Side-chain edits in an antibody Fv against the chloroplast ATP synthase epsilon chain

A surface built mostly from β-strands poses a chemical problem: much of its backbone is already hydrogen-bonded, so a binder must largely recognize the side chains that project from it. At this site on the chloroplast ATP synthase epsilon chain from Pentapetalae, aliphatic residues lie among threonines and basic residues, beside a loop bearing a proline. Nothing here has been tested by assay; all structures and effects on binding are predictions from a model.

Target sequence: MTLLKLCVLTPNQIVWDSEVEQIILSTSSGQIGILPNHIPIATALNIGILRLNSNGQWFSIALMGGVARIANNAITILVKDAKVR

Starting Fv: VH: EVQLVQSGAEVKKPGASVKVSCKASGYDIIFYGMHWVRQAPGQGLEWIGGILPAVDKAYYRRKFQGRVTMTADTSTSTVYMELSSLRSEDTAVYYCARLGPFLSLDPPYLDYWGQGTLVTVSS VL: DVQVTQSPSSLSASVGDRVTITCRSSQSVKPGSRLNSLSWYLHKPGKAPQLLIYDISNRASGVPDRFSGSGSGTDFTLTISSLQPEDFATYYCLQQRNLLPTFGQGTKVEIK

This is the structural model for those sequences.
Amino acid sequence: MTLLKLCVLTPNQIVWDSEVEQIILSTSSGQIGILPNHIPIATALNIGILRLNSNGQWFSIALMGGVARIANNAITILVKDAKVR
Amino acid sequence: EVQLVQSGAEVKKPGASVKVSCKASGYDIIFYGMHWVRQAPGQGLEWIGGILPAVDKAYYRRKFQGRVTMTADTSTSTVYMELSSLRSEDTAVYYCARLGPFLSLDPPYLDYWGQGTLVTVSS
Amino acid sequence: DVQVTQSPSSLSASVGDRVTITCRSSQSVKPGSRLNSLSWYLHKPGKAPQLLIYDISNRASGVPDRFSGSGSGTDFTLTISSLQPEDFATYYCLQQRNLLPTFGQGTKVEIK
């Protein structure tokens, strides 16, 4: 089973760095669900919530301002601030 | 095609400030970082600082903290470095260099460089 | 702060020679680390620096096969397998840790 490599960064630290089964990125413009082999995207973020599924368990990370890139089963998110809930 | 084009040479007196520009083309600067590196005569390369435009965050080598400011204007795809309280030892060629691939899984490196800007500080 | 030391500081060699430049860091580097990397650059007088090797051993696009990088832990090597006339330059290693890069002091390679 192919997993997604997720990395969530702020300028000062790695907030999350693991393989995950899927993510849901919720922003003011809507939700994007990402599974393995998703088409490439690059997008700016204002305020959002990242939900991730790891070993059948959901976690949430609040995101403030930045960018995300998804390609080749890798998701990299750089934000001004992030808070794991 | 990625290009970084810097502003022209400057001659300054001690105590003055200089602002060097680096205009990027061929990519969107919000998805990368930009570093500044200088080389004084007879010296090696020295990192000064960098900026992440997407998060409006600049970070500097400690020895420059307090006299350097880095900014980005995404509408013109231009990054600036301003160095104040100039001294003769600040005479150097100043380079901008793109920090890539910051938004990928690859380890970071400086892949594209500007042509350099000579700043001469003389009394 | 990370300390990065290159050796030698300069060398002279003939076209066709194998040249080896070493870089030692005060902090360990692992391949594939997003925020802790080691790379090599070439700098010729009057020109901008040029990326040669990233992530210890990967050649940048357009870099000839005669350039190779290797190493692990704190010790790293740039090798030029058969020196060409265009390879005279100063070579720098760079360790970048947590967005804070440190250059080695440089190695000047002169062609006899």

Binder residues are labelled heavy or light and numbered sequentially along each chain. At the start, heavy Ile30, Phe31, Ala54 and Leu103 gather around target Val67, while heavy Leu52, Val55 and Phe102 meet target Leu78. Heavy Leu52, heavy Lys57 and light Leu99 lie against target Pro11.

(1) Light Arg34Phe may leave the binder about as potent at binding the target as the running best, here the starting design. This CDR-L1 position trades contact with target Cys7 for Leu9, and heavy Leu103 gains target Leu78. The aromatic ring seems to exchange one modest contact for another, and the arginine stays.

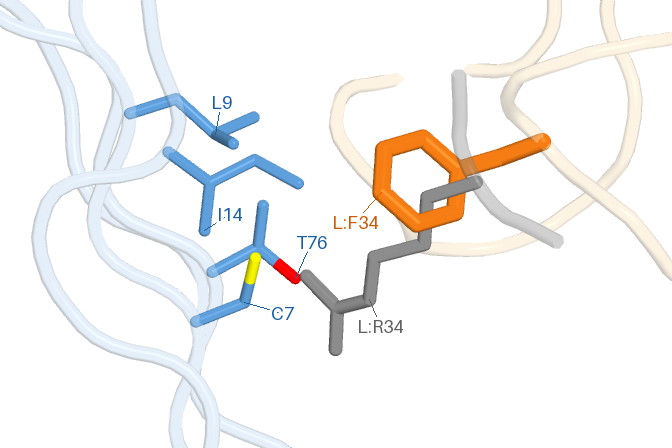
Light Arg34Phe near target Cys7, Leu9, Ile14 and Thr76, with the old side chain gray, the new one orange and the target residues blue. Here and below, any dashes link polar atoms that lie close in one sampled model; the text follows the consensus of the predictions, so the two can differ.

(2) Heavy Lys57Ile/Phe102Ser is predicted to be affinity-lowering. Beforehand, Lys57 in CDR-H2 touches target Pro11 and Phe102 in CDR-H3 covers target Leu78; the mutant cannot be placed reliably. A small polar serine plausibly covers leucine poorly, but the edits cannot be judged separately, and neither is kept.

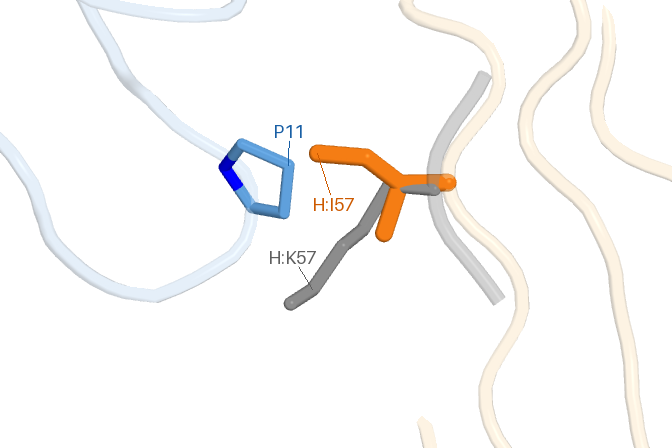
Heavy Lys57Ile beside target Pro11.

(3) With heavy Phe102Ile, the modelled association is favored over the running best. Isoleucine keeps the contact with target Leu78, heavy Leu103 joins it there, heavy Leu105 reaches target Cys7, and light Arg34 moves from target Cys7 to Leu9. A more compact hydrophobic residue may let its neighbors settle closer to the strands. The edit is carried forward.

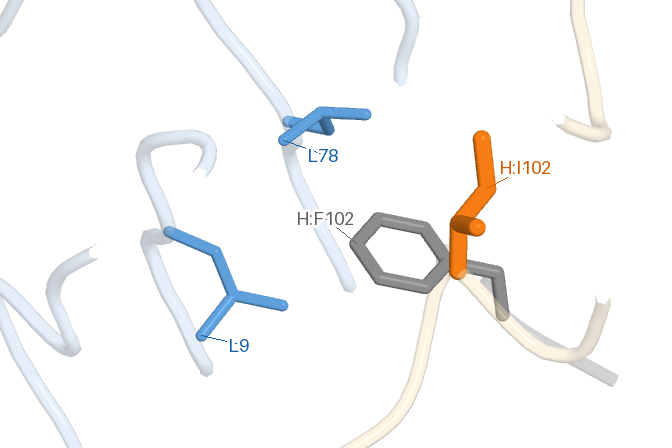
Heavy Phe102Ile with target Leu9 and Leu78.

(4) Light Leu99Phe is expected to leave binding potency about level with the running best. Both side chains rest on target Pro11 from CDR-L3. Heavy Tyr59 gains a hydrogen bond to that proline's backbone and heavy Leu105 shifts from target Cys7 to Ala74, but heavy Leu103 loses target Leu78 and light Arg34 loses target Leu9. Gains and losses may cancel, and the running best is unchanged.

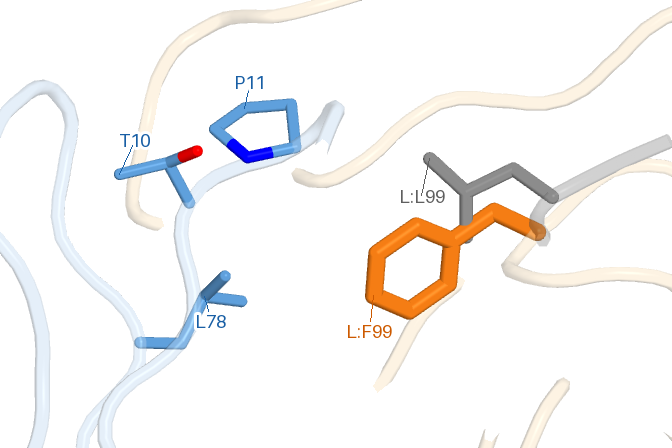
Light Leu99Phe with target Thr10, Pro11 and Leu78, the old binder laid onto the new pose.

(5) Light Leu99Val is computed to be affinity-lowering. Leucine lies against target Pro11, whereas valine, a carbon shorter, only grazes it. Nonpolar character apparently counts for little without the reach to meet the proline ring, and leucine stays.

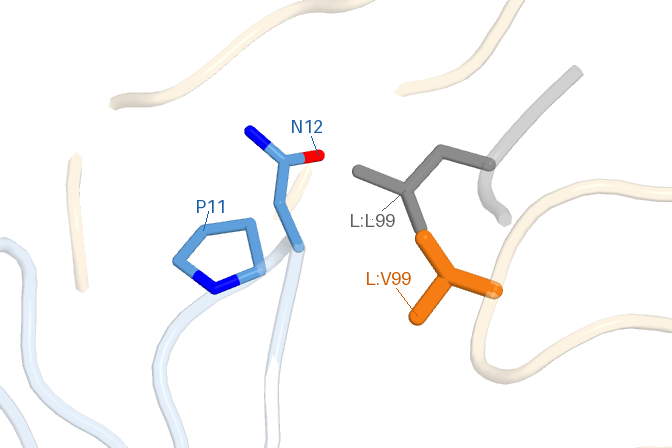
Light Leu99Val next to target Pro11 and Asn12.

(6) For heavy Ile30Glu/Leu103Gln, the predicted association is strongly disfavored. In the running best, Ile30 in CDR-H1 touches target Val67, and Leu103 in CDR-H3 spans target Val67, Arg69, Thr76 and Leu78. No dependable pose emerges for the mutant. Both edits bring polar groups to a hydrophobic patch, where shedding water is probably costly, though their shares are unknown. Both are dropped.

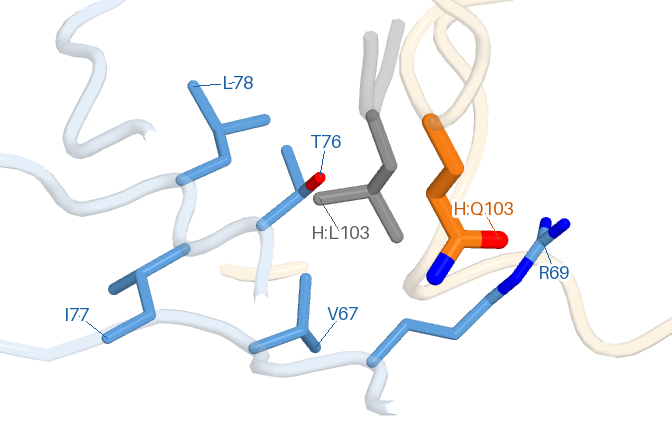
Heavy Leu103Gln laid onto the earlier design's pose, with target Val67, Arg69, Thr76 and Leu78.

(7) Heavy Val55Leu/light Leu99Phe is predicted to render the binder more potent at binding the target. Heavy Leu55 in CDR-H2 keeps target Leu78, Val79 and Lys80 and extends to Pro11, which light Phe99 also covers. Heavy Phe31 adds target Thr43, light Leu35 adds target Gln13, and heavy Leu105 moves from target Cys7 to Ala74; heavy Lys57 and Leu103 release target Pro11 and Leu78, respectively. Since the light edit alone is neutral in mutant 4, the longer leucine probably supplies the gain, perhaps in cooperation with the phenylalanine. Both edits enter the running best.

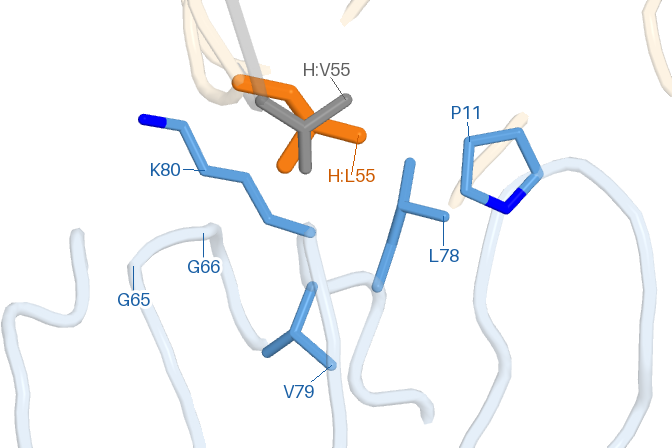
Heavy Val55Leu among target Pro11, Leu78, Val79 and Lys80.

(8) Heavy Ile102Lys is modelled as sharply affinity-lowering. In the running best the isoleucine only brushes target Thr76 and Leu78, yet the lysine mutant has no reliable placement. Lost contact hardly explains so large an effect; the cost of confining a charge beside target Leu78, or repulsion from target Arg69, might. Isoleucine is retained.

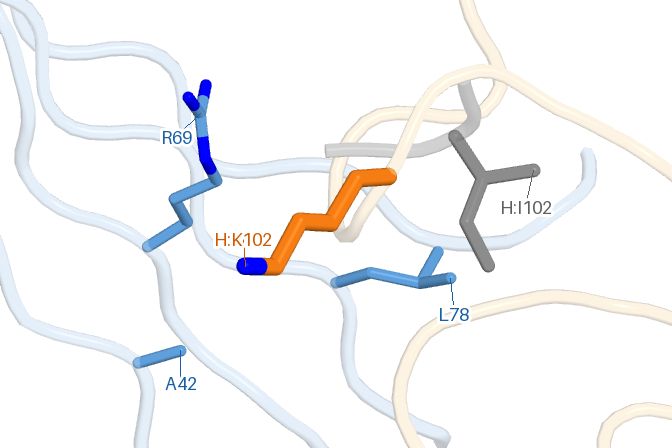
Heavy Ile102Lys laid onto the earlier design's pose, with target Ala42, Arg69 and Leu78.

(9) With light Asn98Arg, the computed association is disfavored relative to the running best. This CDR-L3 asparagine sits against target Asn12, whereas arginine hydrogen-bonds to the backbone of target Thr10. Meanwhile heavy Leu52 loses target Pro11 and light Leu35 loses target Gln13. The new bond seems not to repay the disturbed packing, and the edit is set aside.

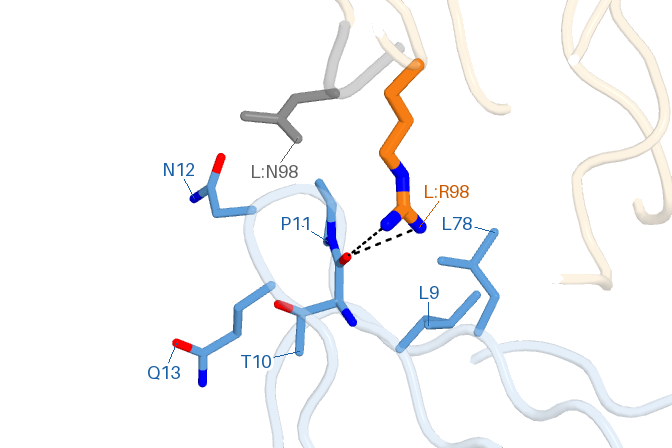
Light Asn98Arg alongside target Thr10, Pro11, Asn12 and Gln13.

(10) Light Phe99Trp is expected to make the binder less potent at binding the target. Tryptophan still covers target Pro11 and adds a hydrogen bond to its backbone. Heavy Leu103 regains target Leu78 and heavy Leu105 exchanges target Ala74 for Cys7 and Ile14, but heavy Phe31 loses target Thr43 and heavy Tyr59 loses target Pro11. The larger ring may displace its neighbors, although these mixed changes give no clear cause. Phenylalanine stays.

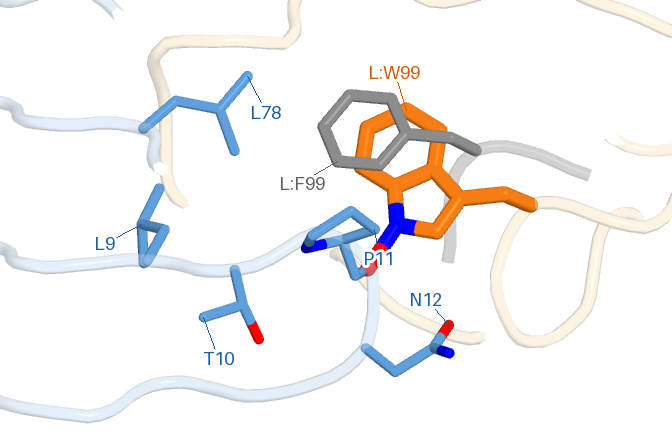
Light Phe99Trp with target Thr10, Pro11, Asn12 and Leu78.

(11) Heavy Phe31Trp/Ser104Tyr is predicted to be strongly affinity-lowering. In CDR-H1, tryptophan meets target Ala42, Thr43 and Val67 just as phenylalanine does. In CDR-H3, serine skims target Arg69 and Thr76, while tyrosine leans on Arg69. The contacts do not explain the loss, though added bulk at either position could contribute. Neither edit is kept.

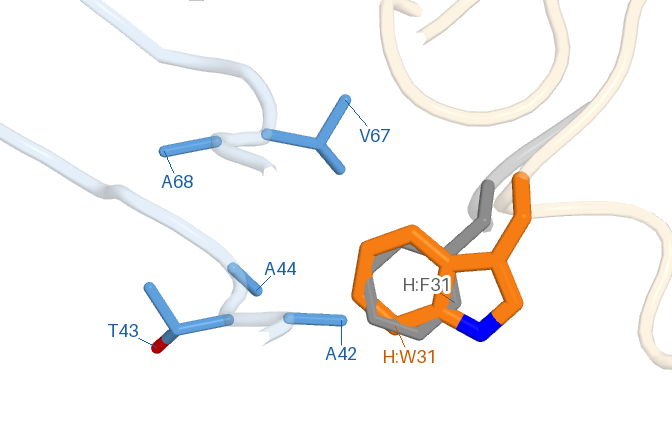
Heavy Phe31Trp facing target Ala42, Thr43 and Val67.

(12) For light Leu35Glu, the modelled association is disfavored. This CDR-L1 leucine lies along target Gln13 and Ile14, whereas glutamate scarcely reaches Ile14. Heavy Lys57 and Leu103 gain contacts, while heavy Tyr59 and Leu105 lose them. A carboxylate is presumably a poor partner for the target's isoleucine, and leucine remains.

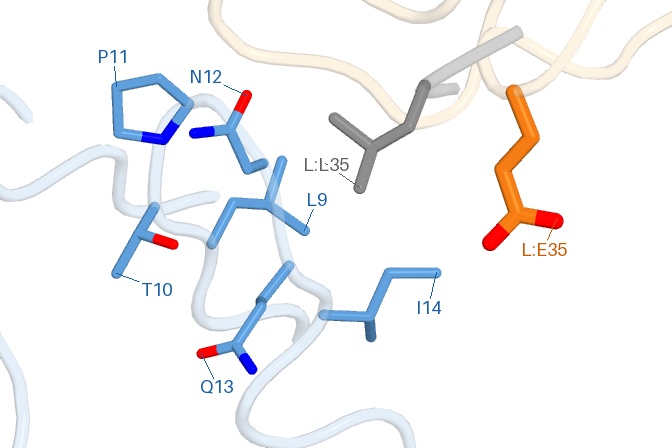
Light Leu35Glu near target Leu9, Gln13 and Ile14.

(13) Heavy Leu55Tyr is predicted to render the binder far less potent at binding the target. Leucine bridges target Pro11 and the strand from Leu78 to Lys80; with tyrosine, no trustworthy pose is found. A long, rigid phenol may not fit that space, and the edit is discarded.

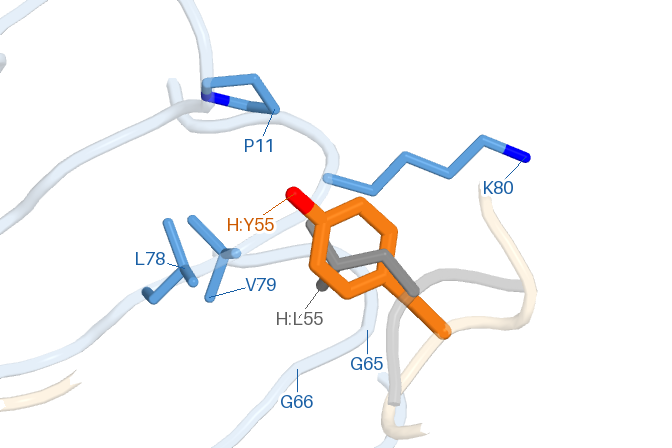
Heavy Leu55Tyr with target Pro11, Gly65, Gly66, Leu78 and Lys80.

(14) Heavy Phe31Tyr/Leu55Met is computed to be affinity-lowering. Tyrosine retains target Ala42, Thr43 and Val67, and methionine retains target Pro11, Leu78, Val79 and Lys80, so the contacts offer no explanation. Burying a hydroxyl or ordering a more flexible chain could each carry a cost. The running best stands.

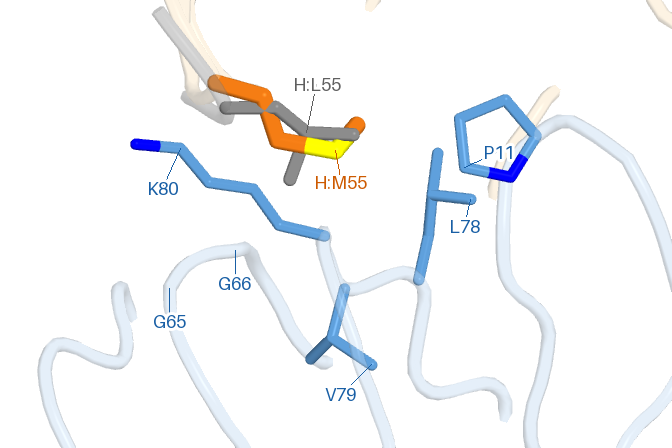
Heavy Leu55Met among target Pro11, Leu78, Val79 and Lys80.

(15) With heavy Leu55Thr/Leu103Trp, the predicted association is strongly disfavored. The edits replace both the leucine bridging target Pro11 and Leu78 and the one lying across target Val67, Arg69 and Thr76, and the resulting pose is uncertain. Threonine may be too short and polar, tryptophan too large, or both. Both leucines stay.

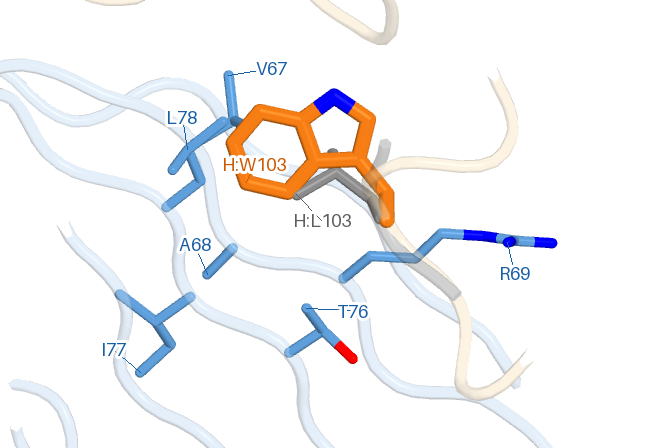
Heavy Leu103Trp with target Val67, Arg69, Thr76 and Leu78.

(16) Heavy Leu105Pro is expected to make the binder more potent at binding the target. Both residues touch target Ala74 from CDR-H3, so the contacts do not account for the gain. Proline restricts the backbone and may hold the loop nearer its bound shape. The edit is kept.

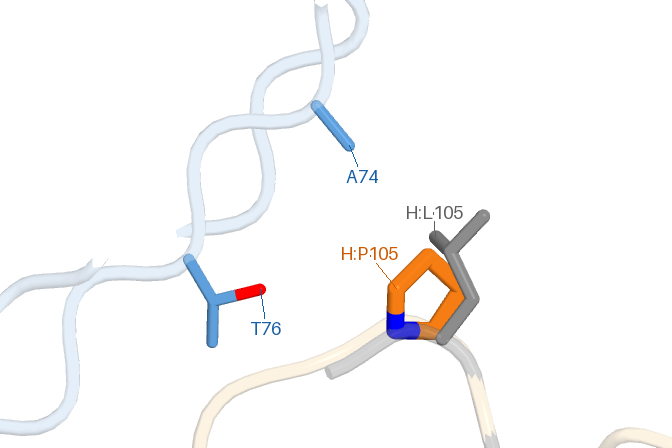
Heavy Leu105Pro beside target Ala74 and Thr76.

Mutant 16 is the best design overall, carrying heavy Val55Leu/Phe102Ile/Leu105Pro and light Leu99Phe. It is predicted to bind far better than the start, and its interface is modelled with confidence.

Final Fv: VH: EVQLVQSGAEVKKPGASVKVSCKASGYDIIFYGMHWVRQAPGQGLEWIGGILPALDKAYYRRKFQGRVTMTADTSTSTVYMELSSLRSEDTAVYYCARLGPILSPDPPYLDYWGQGTLVTVSS VL: DVQVTQSPSSLSASVGDRVTITCRSSQSVKPGSRLNSLSWYLHKPGKAPQLLIYDISNRASGVPDRFSGSGSGTDFTLTISSLQPEDFATYYCLQQRNFLPTFGQGTKVEIK

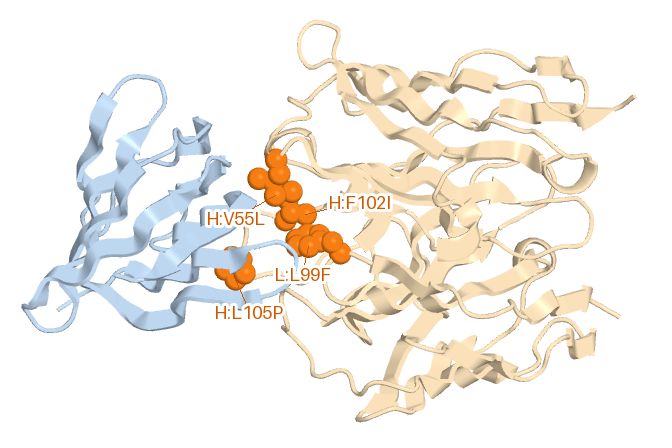
The whole final complex, with the target pale blue, the binder pale orange and side chains that differ from the start as orange spheres.

The predictions favor closely fitted nonpolar cover over target Pro11, Val67 and Leu78. On the heavy chain, this means leucine at 55 to bridge target Pro11 and Leu78, a compact isoleucine at 102 beside target Leu78, and proline at 105 against target Ala74. Heavy Ile30, Phe31 and Leu103 are best left around target Val67, although they are varied only in paired edits. On the light chain, position 99 suits leucine or phenylalanine, with valine apparently too short and tryptophan too large. Light Leu35 is favored against target Ile14 and light Asn98 against target Asn12, while light 34 accepts arginine or phenylalanine. The predictions disfavor lysine at heavy 102, glutamate at light 35, tyrosine at heavy 55, and larger side chains at light 98 or 99 that gain a backbone hydrogen bond while disturbing the packing nearby.